# Fitting a nanobody to an SMc04008-like domain

A surface that mixes nonpolar and charged side chains poses a chemical problem. Covering its nonpolar groups releases water favorably, but covering a charge is costly unless the binder supplies a partner for it. The target here, an SMc04008-like domain-containing protein from Alphaproteobacteria, presents such a surface, built mostly from helices. All structures and outcomes below come from computation, not laboratory measurement.

Target sequence: MTPEIDDKTAAAAFRRLIKHLQHRTDAQNVDLMGLAGFCRNCLGDWVSEASSGTLDREAARHAVYGMPYAEFKARYQQPATAEQLARMDASVAKNRHREELLDEALDESFPASDPPSMTEPGSKD

Starting nanobody: QVQLQESGGGLVQAGGSLRLSCAASGSTSNIFYMGWYRQAPGKLRELVAAIDMDGIASYADSVKGRFTISRDNAKNTVYLQMNSLKAEDTAVYYCNAIGMEGLFLRRYWGQGTQVTVSS

Backbone model:
């Protein structure tokens, strides 16, 4: 059973999330990607998309970082290590692509013929 | 929707040099990292080098001091300058990119280019 979170509660929780990430300047975007397959830039893009484009990518990133993204990079971003990059690559490979999610939703309505070849995007390595 | 095209592989004597290129096309404004992986027969694919949008480079320990990754923003191209090549550098080298496709991070691969170092 999944409780519903209303819009006001979700907005307040999201604002706490981005304030926390703004505080945790030691947490590199490469580490977030390695752990969970997304980073602060992803949150910015999600904000921009949810605004139907009234916040462009730069403005949405500014809101998530609490400063212009270029400034955050200059102050806090460290060069990634080979280990961080390898972990990021392995983590991002686990993200499902939109094409795979769409094909899964359609499978139960297909007739008894073979489906098209759509399993190649996001190939495993 | 990013396509990666490698070039520059080939046969070279130990101690020699090669320069690999990887041209990116498509939705390149959402790329966070580009780089190179390599895979020798019977071995796991391994990171060689990566470079972010600001030109900050990272290297595997095995290639530090011998390889240099760089980028040309006007051409959306990254280069791997490989100097002091050794037999153990023999592998297929793959260009790699990590970036946003829609709302999801995705990784992209080129087709690979063979580098063979003879002694």
């Amino acid at each position: 059973m999944t409780p519903e979170i209303d819009d006001k509660t979700a907005a307040a929780a999201f604002r706490r999330l981005i304030k926390h990430l703004q505080h945790r300047t030691d947490a590199q975007n490469v580490d977030l990607m390695g752990l969970a397959g997304f980073c602060r830039n992803c949150l910015g893009d999600w904000v921009s998309e949810a605004s139907s484009g009234t916040l462009d990518r730069e403005a949405a990133r500014h809101a998530v970082y609490g400063m212009p993204y270029a400034e955050f990079k200059a102050r806090y971003q460290q060069p990634a290590t080979a280990e961080q990059l390898a972990r990021m690559d392995a983590s991002v490979a686990k993200n499902r692509h939109r094409e795979e999610l769409l094909d899964e939703a359609l499978d139960e309505s297909f007739p008894a013929s073979d489906p098209p070849s759509m399993t190649e995007p996001g190939s495993k390595d | 929707q990013v396509q990666l095209q490698e070039s520059g592989g080939g046969l070279v004597q130990a101690g020699g040099s090669l320069r690999l290129s990887c041209a990116a096309s498509g939705s390149t404004s959402n790329i966070f990292y580009m780089g190179w992986y390599r895979q020798a027969p019977g071995k796991l694919r391994e990171l060689v080098a990566a470079i972010d949008m600001d030109g900050i480079a990272s290297y595997a320990d095995s290639v530090k001091g011998r390889f240099t990754i760089s980028r040309d923003n006007a051409k959306n191209t990254v280069y791997l300058q490989m100097n002091s090549l050794k037999a153990e550098d023999t592998a297929v080298y793959y260009c790699n990119a990590i970036g946003m496709e829609g709302l999801f991070l995705r990784r992209y691969w080129g087709q690979g280019t063979q580098v063979t170092v003879s002694s």

Residues are numbered sequentially along each chain, without an antibody numbering scheme. Each variant changes the nanobody and is compared with the parent sequence, the best design up to that point.

## Y33→Q

With Y33→Q in CDR1, predicted binding is far weaker. The tyrosine lies against target M33, L85 and M88, whereas the glutamine variant cannot be placed reliably on the target. A smaller, polar amide is probably a poor substitute for an aromatic ring on this nonpolar patch. Tyrosine stays.

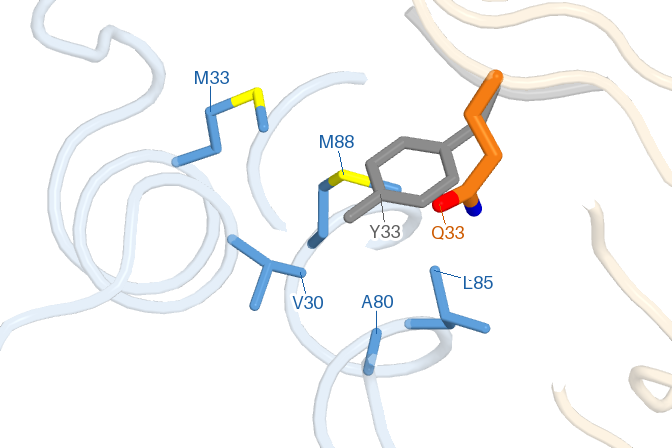
Y33→Q, laid onto the parent's pose near target M33, L85 and M88, with the old side chain gray, the new one orange and target residues blue. These views use one predicted model apiece and draw its polar contacts as dashes; the text goes by what most predictions agree on, which may be fewer bonds.

## Y59→S

The CDR2 change Y59→S leaves predicted affinity essentially unchanged. Tyrosine only grazes target A82, and serine makes no lasting contact, so there seems little to gain or lose. The parent sequence is retained.

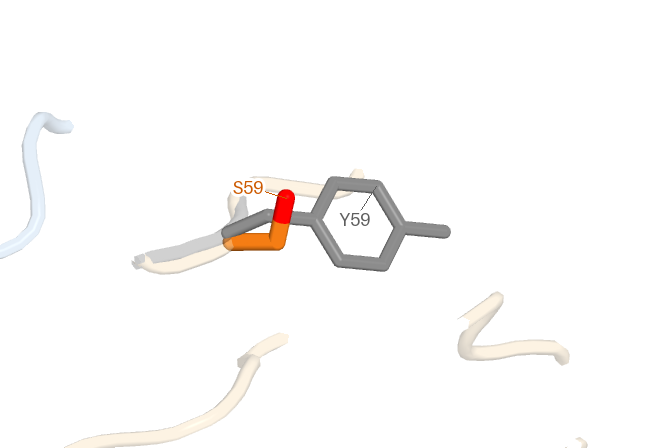
Y59→S, with the parent laid onto the new pose and no target residue near enough to draw.

## D52→Q

D52→Q, also in CDR2, is predicted to impair binding. Both side chains hydrogen-bond to target Q77. Elsewhere, binder R107 gains a hydrogen bond to the backbone of target D89, while binder D54 loses its packing against target K73. The longer glutamine may disturb its neighbors in the loop, and it is not adopted.

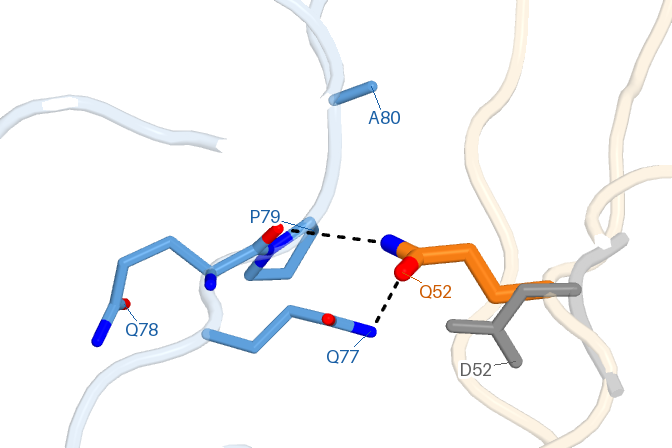
D52→Q beside target Q77, P79 and A80.

## D54→V

Predicted affinity is lower with D54→V in CDR2. Aspartate both packs against target K73 and forms a salt bridge with it. Valine keeps only the packing, and the nanobody shifts. The missing charge pair is the likely cost, and aspartate remains.

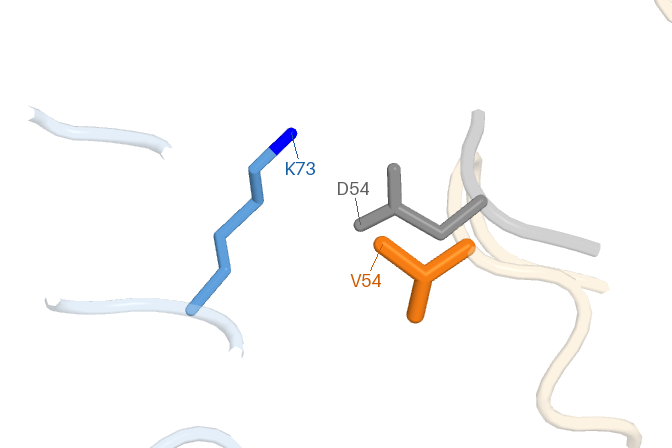
D54→V beside target K73.

## I56→Y

I56→Y in CDR2 makes little difference to predicted binding. Either side chain rests on target P79. The pose moves, bringing binder R106 near the like charge of target R96, which could offset any benefit from the larger ring. The change is not kept.

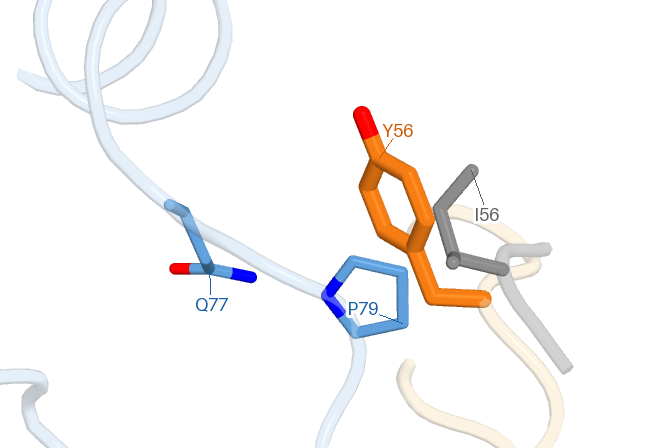
I56→Y near target Q77 and P79.

## I56→L/L105→F

Combining I56→L in CDR2 with L105→F in CDR3 is predicted to diminish binding sharply. In the parent, I56 touches target P79, while L105 nestles among target M33, F38, C42 and V92 and hydrogen-bonds through its backbone to target N95. The variant has no dependable modelled pose. Phenylalanine may crowd that pocket, but the effects of the two changes cannot be separated. Both are discarded.

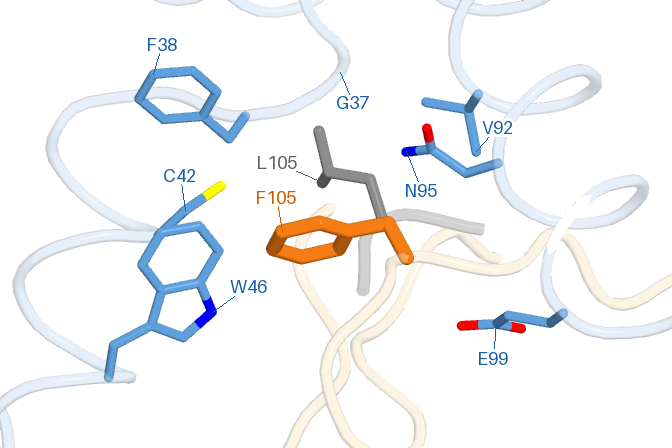
L105→F among target F38, C42, W46, V92 and N95.

## D52→N/L103→G

Predicted binding holds about level with D52→N in CDR2 and L103→G in CDR3. Asparagine trades the hydrogen bond to target Q77 for a glancing contact. Glycine gives up leucine's packing on target W46 and E49 but preserves the backbone hydrogen bond to W46, which needs no side chain. The pose shifts and binder M100 meets target D45, perhaps compensating. The parent sequence stands.

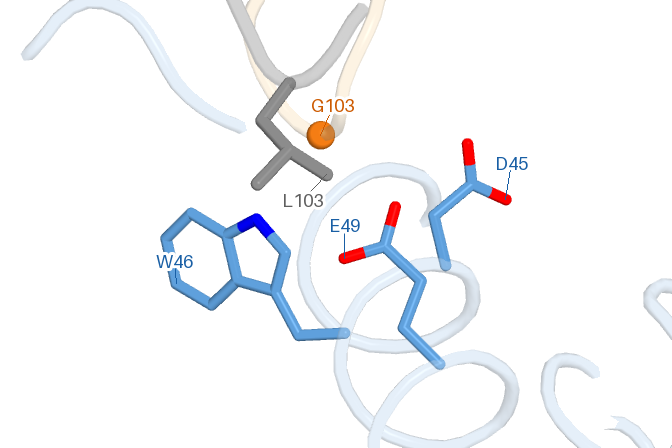
L103→G near target D45, W46 and E49.

## L105→T

L105→T in CDR3 gives much lower predicted affinity. Leucine fills the pocket lined by target M33, F38, C42 and V92, and with threonine no convincing binding position emerges. The shorter side chain probably leaves space empty while bringing a hydroxyl into nonpolar surroundings. It is rejected.

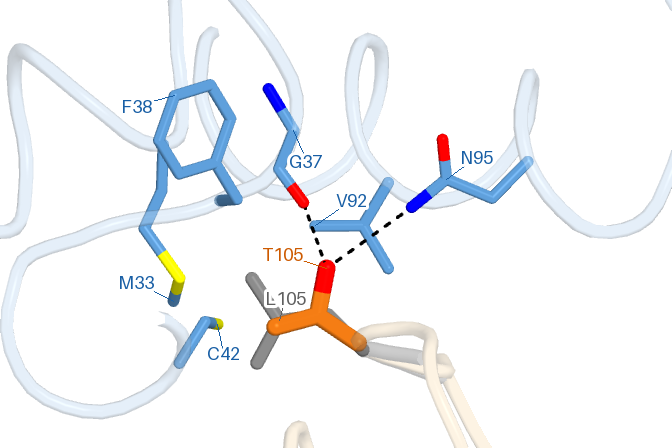
L105→T among target M33, F38, C42 and V92.

## Y33→D

The CDR1 change Y33→D is predicted to impair binding severely. As with glutamine, the ring's contacts with target M33, L85 and M88 give way to an uncertain pose. Burying a carboxylate there should be expensive, and the two results together suggest a need for a large, mostly nonpolar side chain. Tyrosine is again retained.

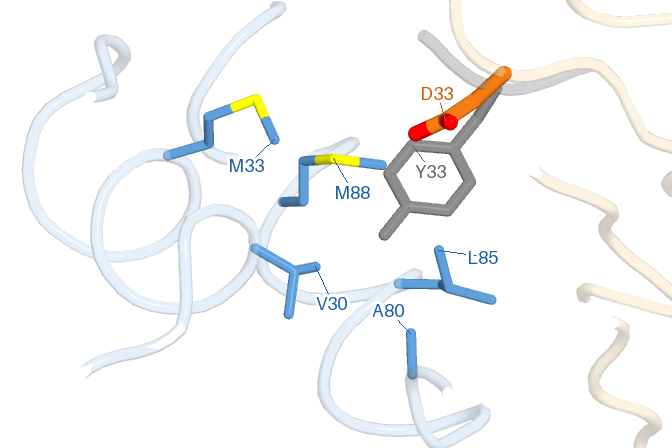
Y33→D, laid onto the parent's pose near target M33, L85 and M88.

## M53→E

With M53→E in CDR2, predicted binding is stronger. Methionine has no consistent partner, whereas glutamate hydrogen-bonds to target Y69 and forms a salt bridge with target K73. Adding an acid beside this lysine apparently outweighs the loss of the hydrogen bond between binder D52 and target Q77. This variant becomes the parent sequence.

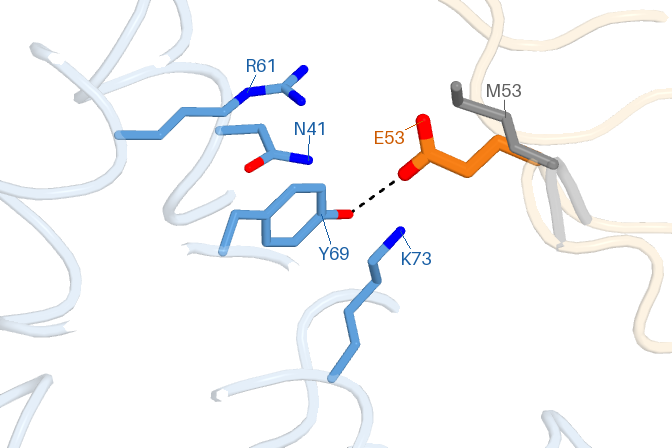
M53→E near target R61, Y69 and K73.

## D54→Y

D54→Y in CDR2 is predicted to diminish binding. Like valine, tyrosine packs against target K73 without the salt bridge, and the return of binder D52's hydrogen bond to target Q77 does not make up the difference. Two neutral replacements of different size point to charge as the useful property. Aspartate stays.

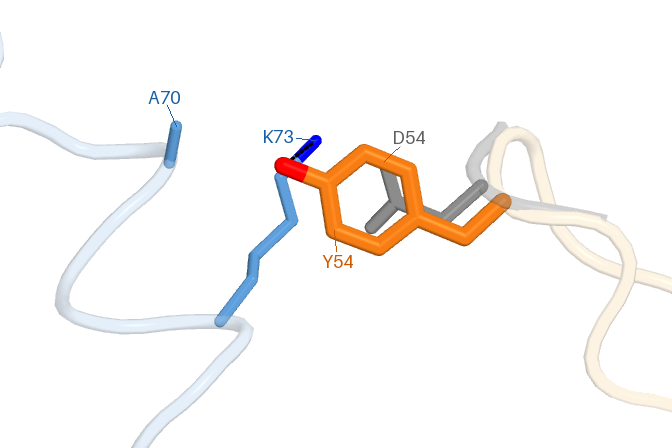
D54→Y beside target A70 and K73.

## R107→H

Predicted binding is weaker with R107→H in CDR3. Arginine packs on target D89 and A93 and forms a salt bridge with D89. Histidine retains that packing, reaches target V92 and hydrogen-bonds to both the side chain and backbone of D89. However, the salt bridge disappears, as does binder N96's hydrogen bond to D89. The new polar contacts may not repay these losses, and the change is dropped.

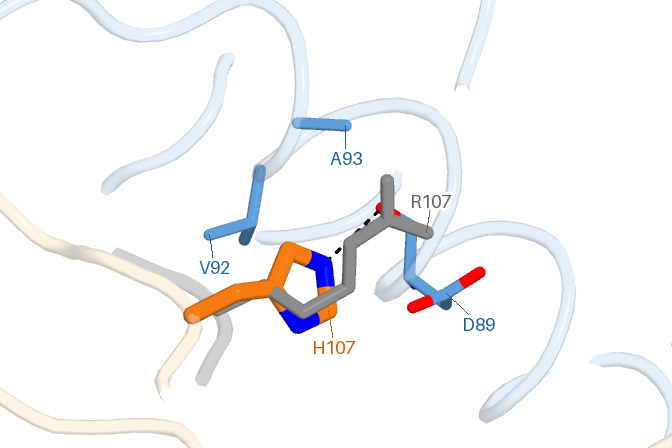
R107→H beside target D89, V92 and A93.

## F104→V

F104→V in CDR3 is predicted to boost binding. Phenylalanine leans on target L101, while valine merely brushes target N95 and R96, so its own contacts do not explain the gain. Neighboring binder L103 now packs against target D45, hinting that the loop settles better without the ring. Valine is carried forward.

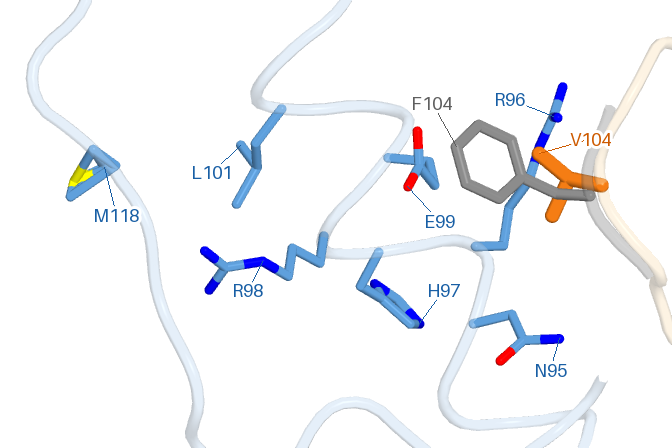
F104→V near target N95, R96 and L101.

## L105→I

Predicted affinity is higher with L105→I in CDR3. In the current parent, leucine's packing is limited to target M33 and V92. Isoleucine also reaches F38 and C42, as leucine did in the starting design, and keeps the backbone hydrogen bond to target N95. Binder N30 and F32 gain packing on target R57 and M33, respectively, while binder I98 loses touch with target V92.

Isoleucine has leucine's size and nonpolar character but branches nearer the backbone, which may fit the pocket better. Threonine branches at the same point, so branching alone is evidently insufficient. Isoleucine joins the parent sequence.

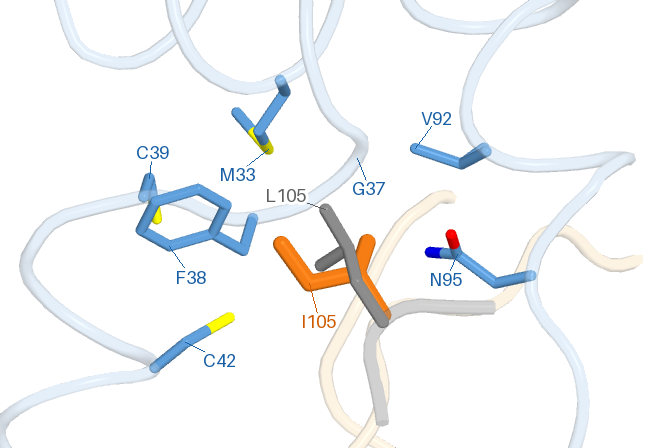
L105→I among target M33, F38, C42 and V92.

## F32→Y/R107→I

Together, F32→Y in CDR1 and R107→I in CDR3 are predicted to improve binding. Tyrosine keeps phenylalanine's contacts with target M33 and N41, extends to C42 and D45, and hydrogen-bonds to D45. Isoleucine gives up the salt bridge to target D89 but packs against D89, V92 and A93.

The pose shifts, and binder framework residue Y37 gains a hydrogen bond to target D89. Binder E53 leaves target Y69 and K73 for a salt bridge with target R61, which loses its hydrogen bond to binder N30. Binder D54 picks up a hydrogen bond to target Y69.

Neither change can be credited alone. The salt bridge at position 107 appears dispensable in this setting, perhaps because D89 has another partner. Both changes are kept.

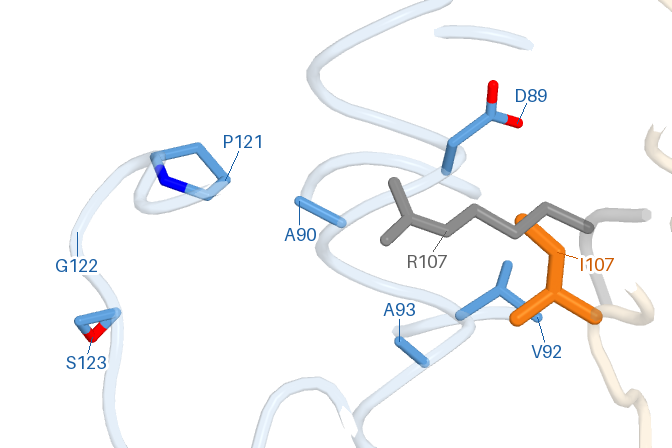
R107→I beside target D89, V92 and A93.

## The resulting design

The best design carries F32→Y/M53→E/F104→V/L105→I/R107→I. Its predicted binding is far stronger than that of the starting nanobody, and its interface is modelled with confidence.

Final nanobody: QVQLQESGGGLVQAGGSLRLSCAASGSTSNIYYMGWYRQAPGKLRELVAAIDEDGIASYADSVKGRFTISRDNAKNTVYLQMNSLKAEDTAVYYCNAIGMEGLVIRIYWGQGTQVTVSS

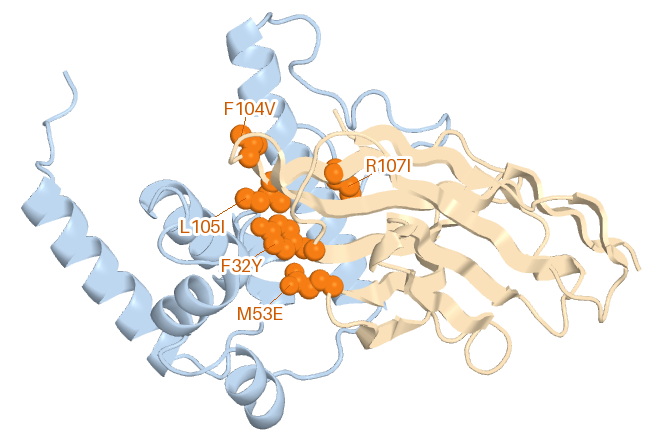
The final complex, with the target pale blue, the nanobody pale orange and the changed side chains as orange spheres.

## What this target wants from a binder

The predictions favor two largely nonpolar anchors: tyrosine at binder position 33, against target L85 and M88, and a medium-sized aliphatic side chain at 105, preferably isoleucine, among target M33, C42 and V92. Binder L47, A50, I98 and M100 extend the packing, although their roles are not tested by substitution.

Around this core, the predictions favor acids at binder positions 53 and 54, facing target R61 and K73. They also prefer valine to phenylalanine at 104, and support Y32 and I107 as a pair. In the final model, binder Y32 hydrogen-bonds to target D45, and binder Y37 and N96 hydrogen-bond to target D89. Binder positions 56 and 59 tolerate the single changes tried.

The predictions argue against smaller polar side chains at binder positions 33 and 105, neutral replacements at 54, glutamine at 52 and histidine at 107. An aromatic ring at 105 is also suspect, though it appears only alongside another change.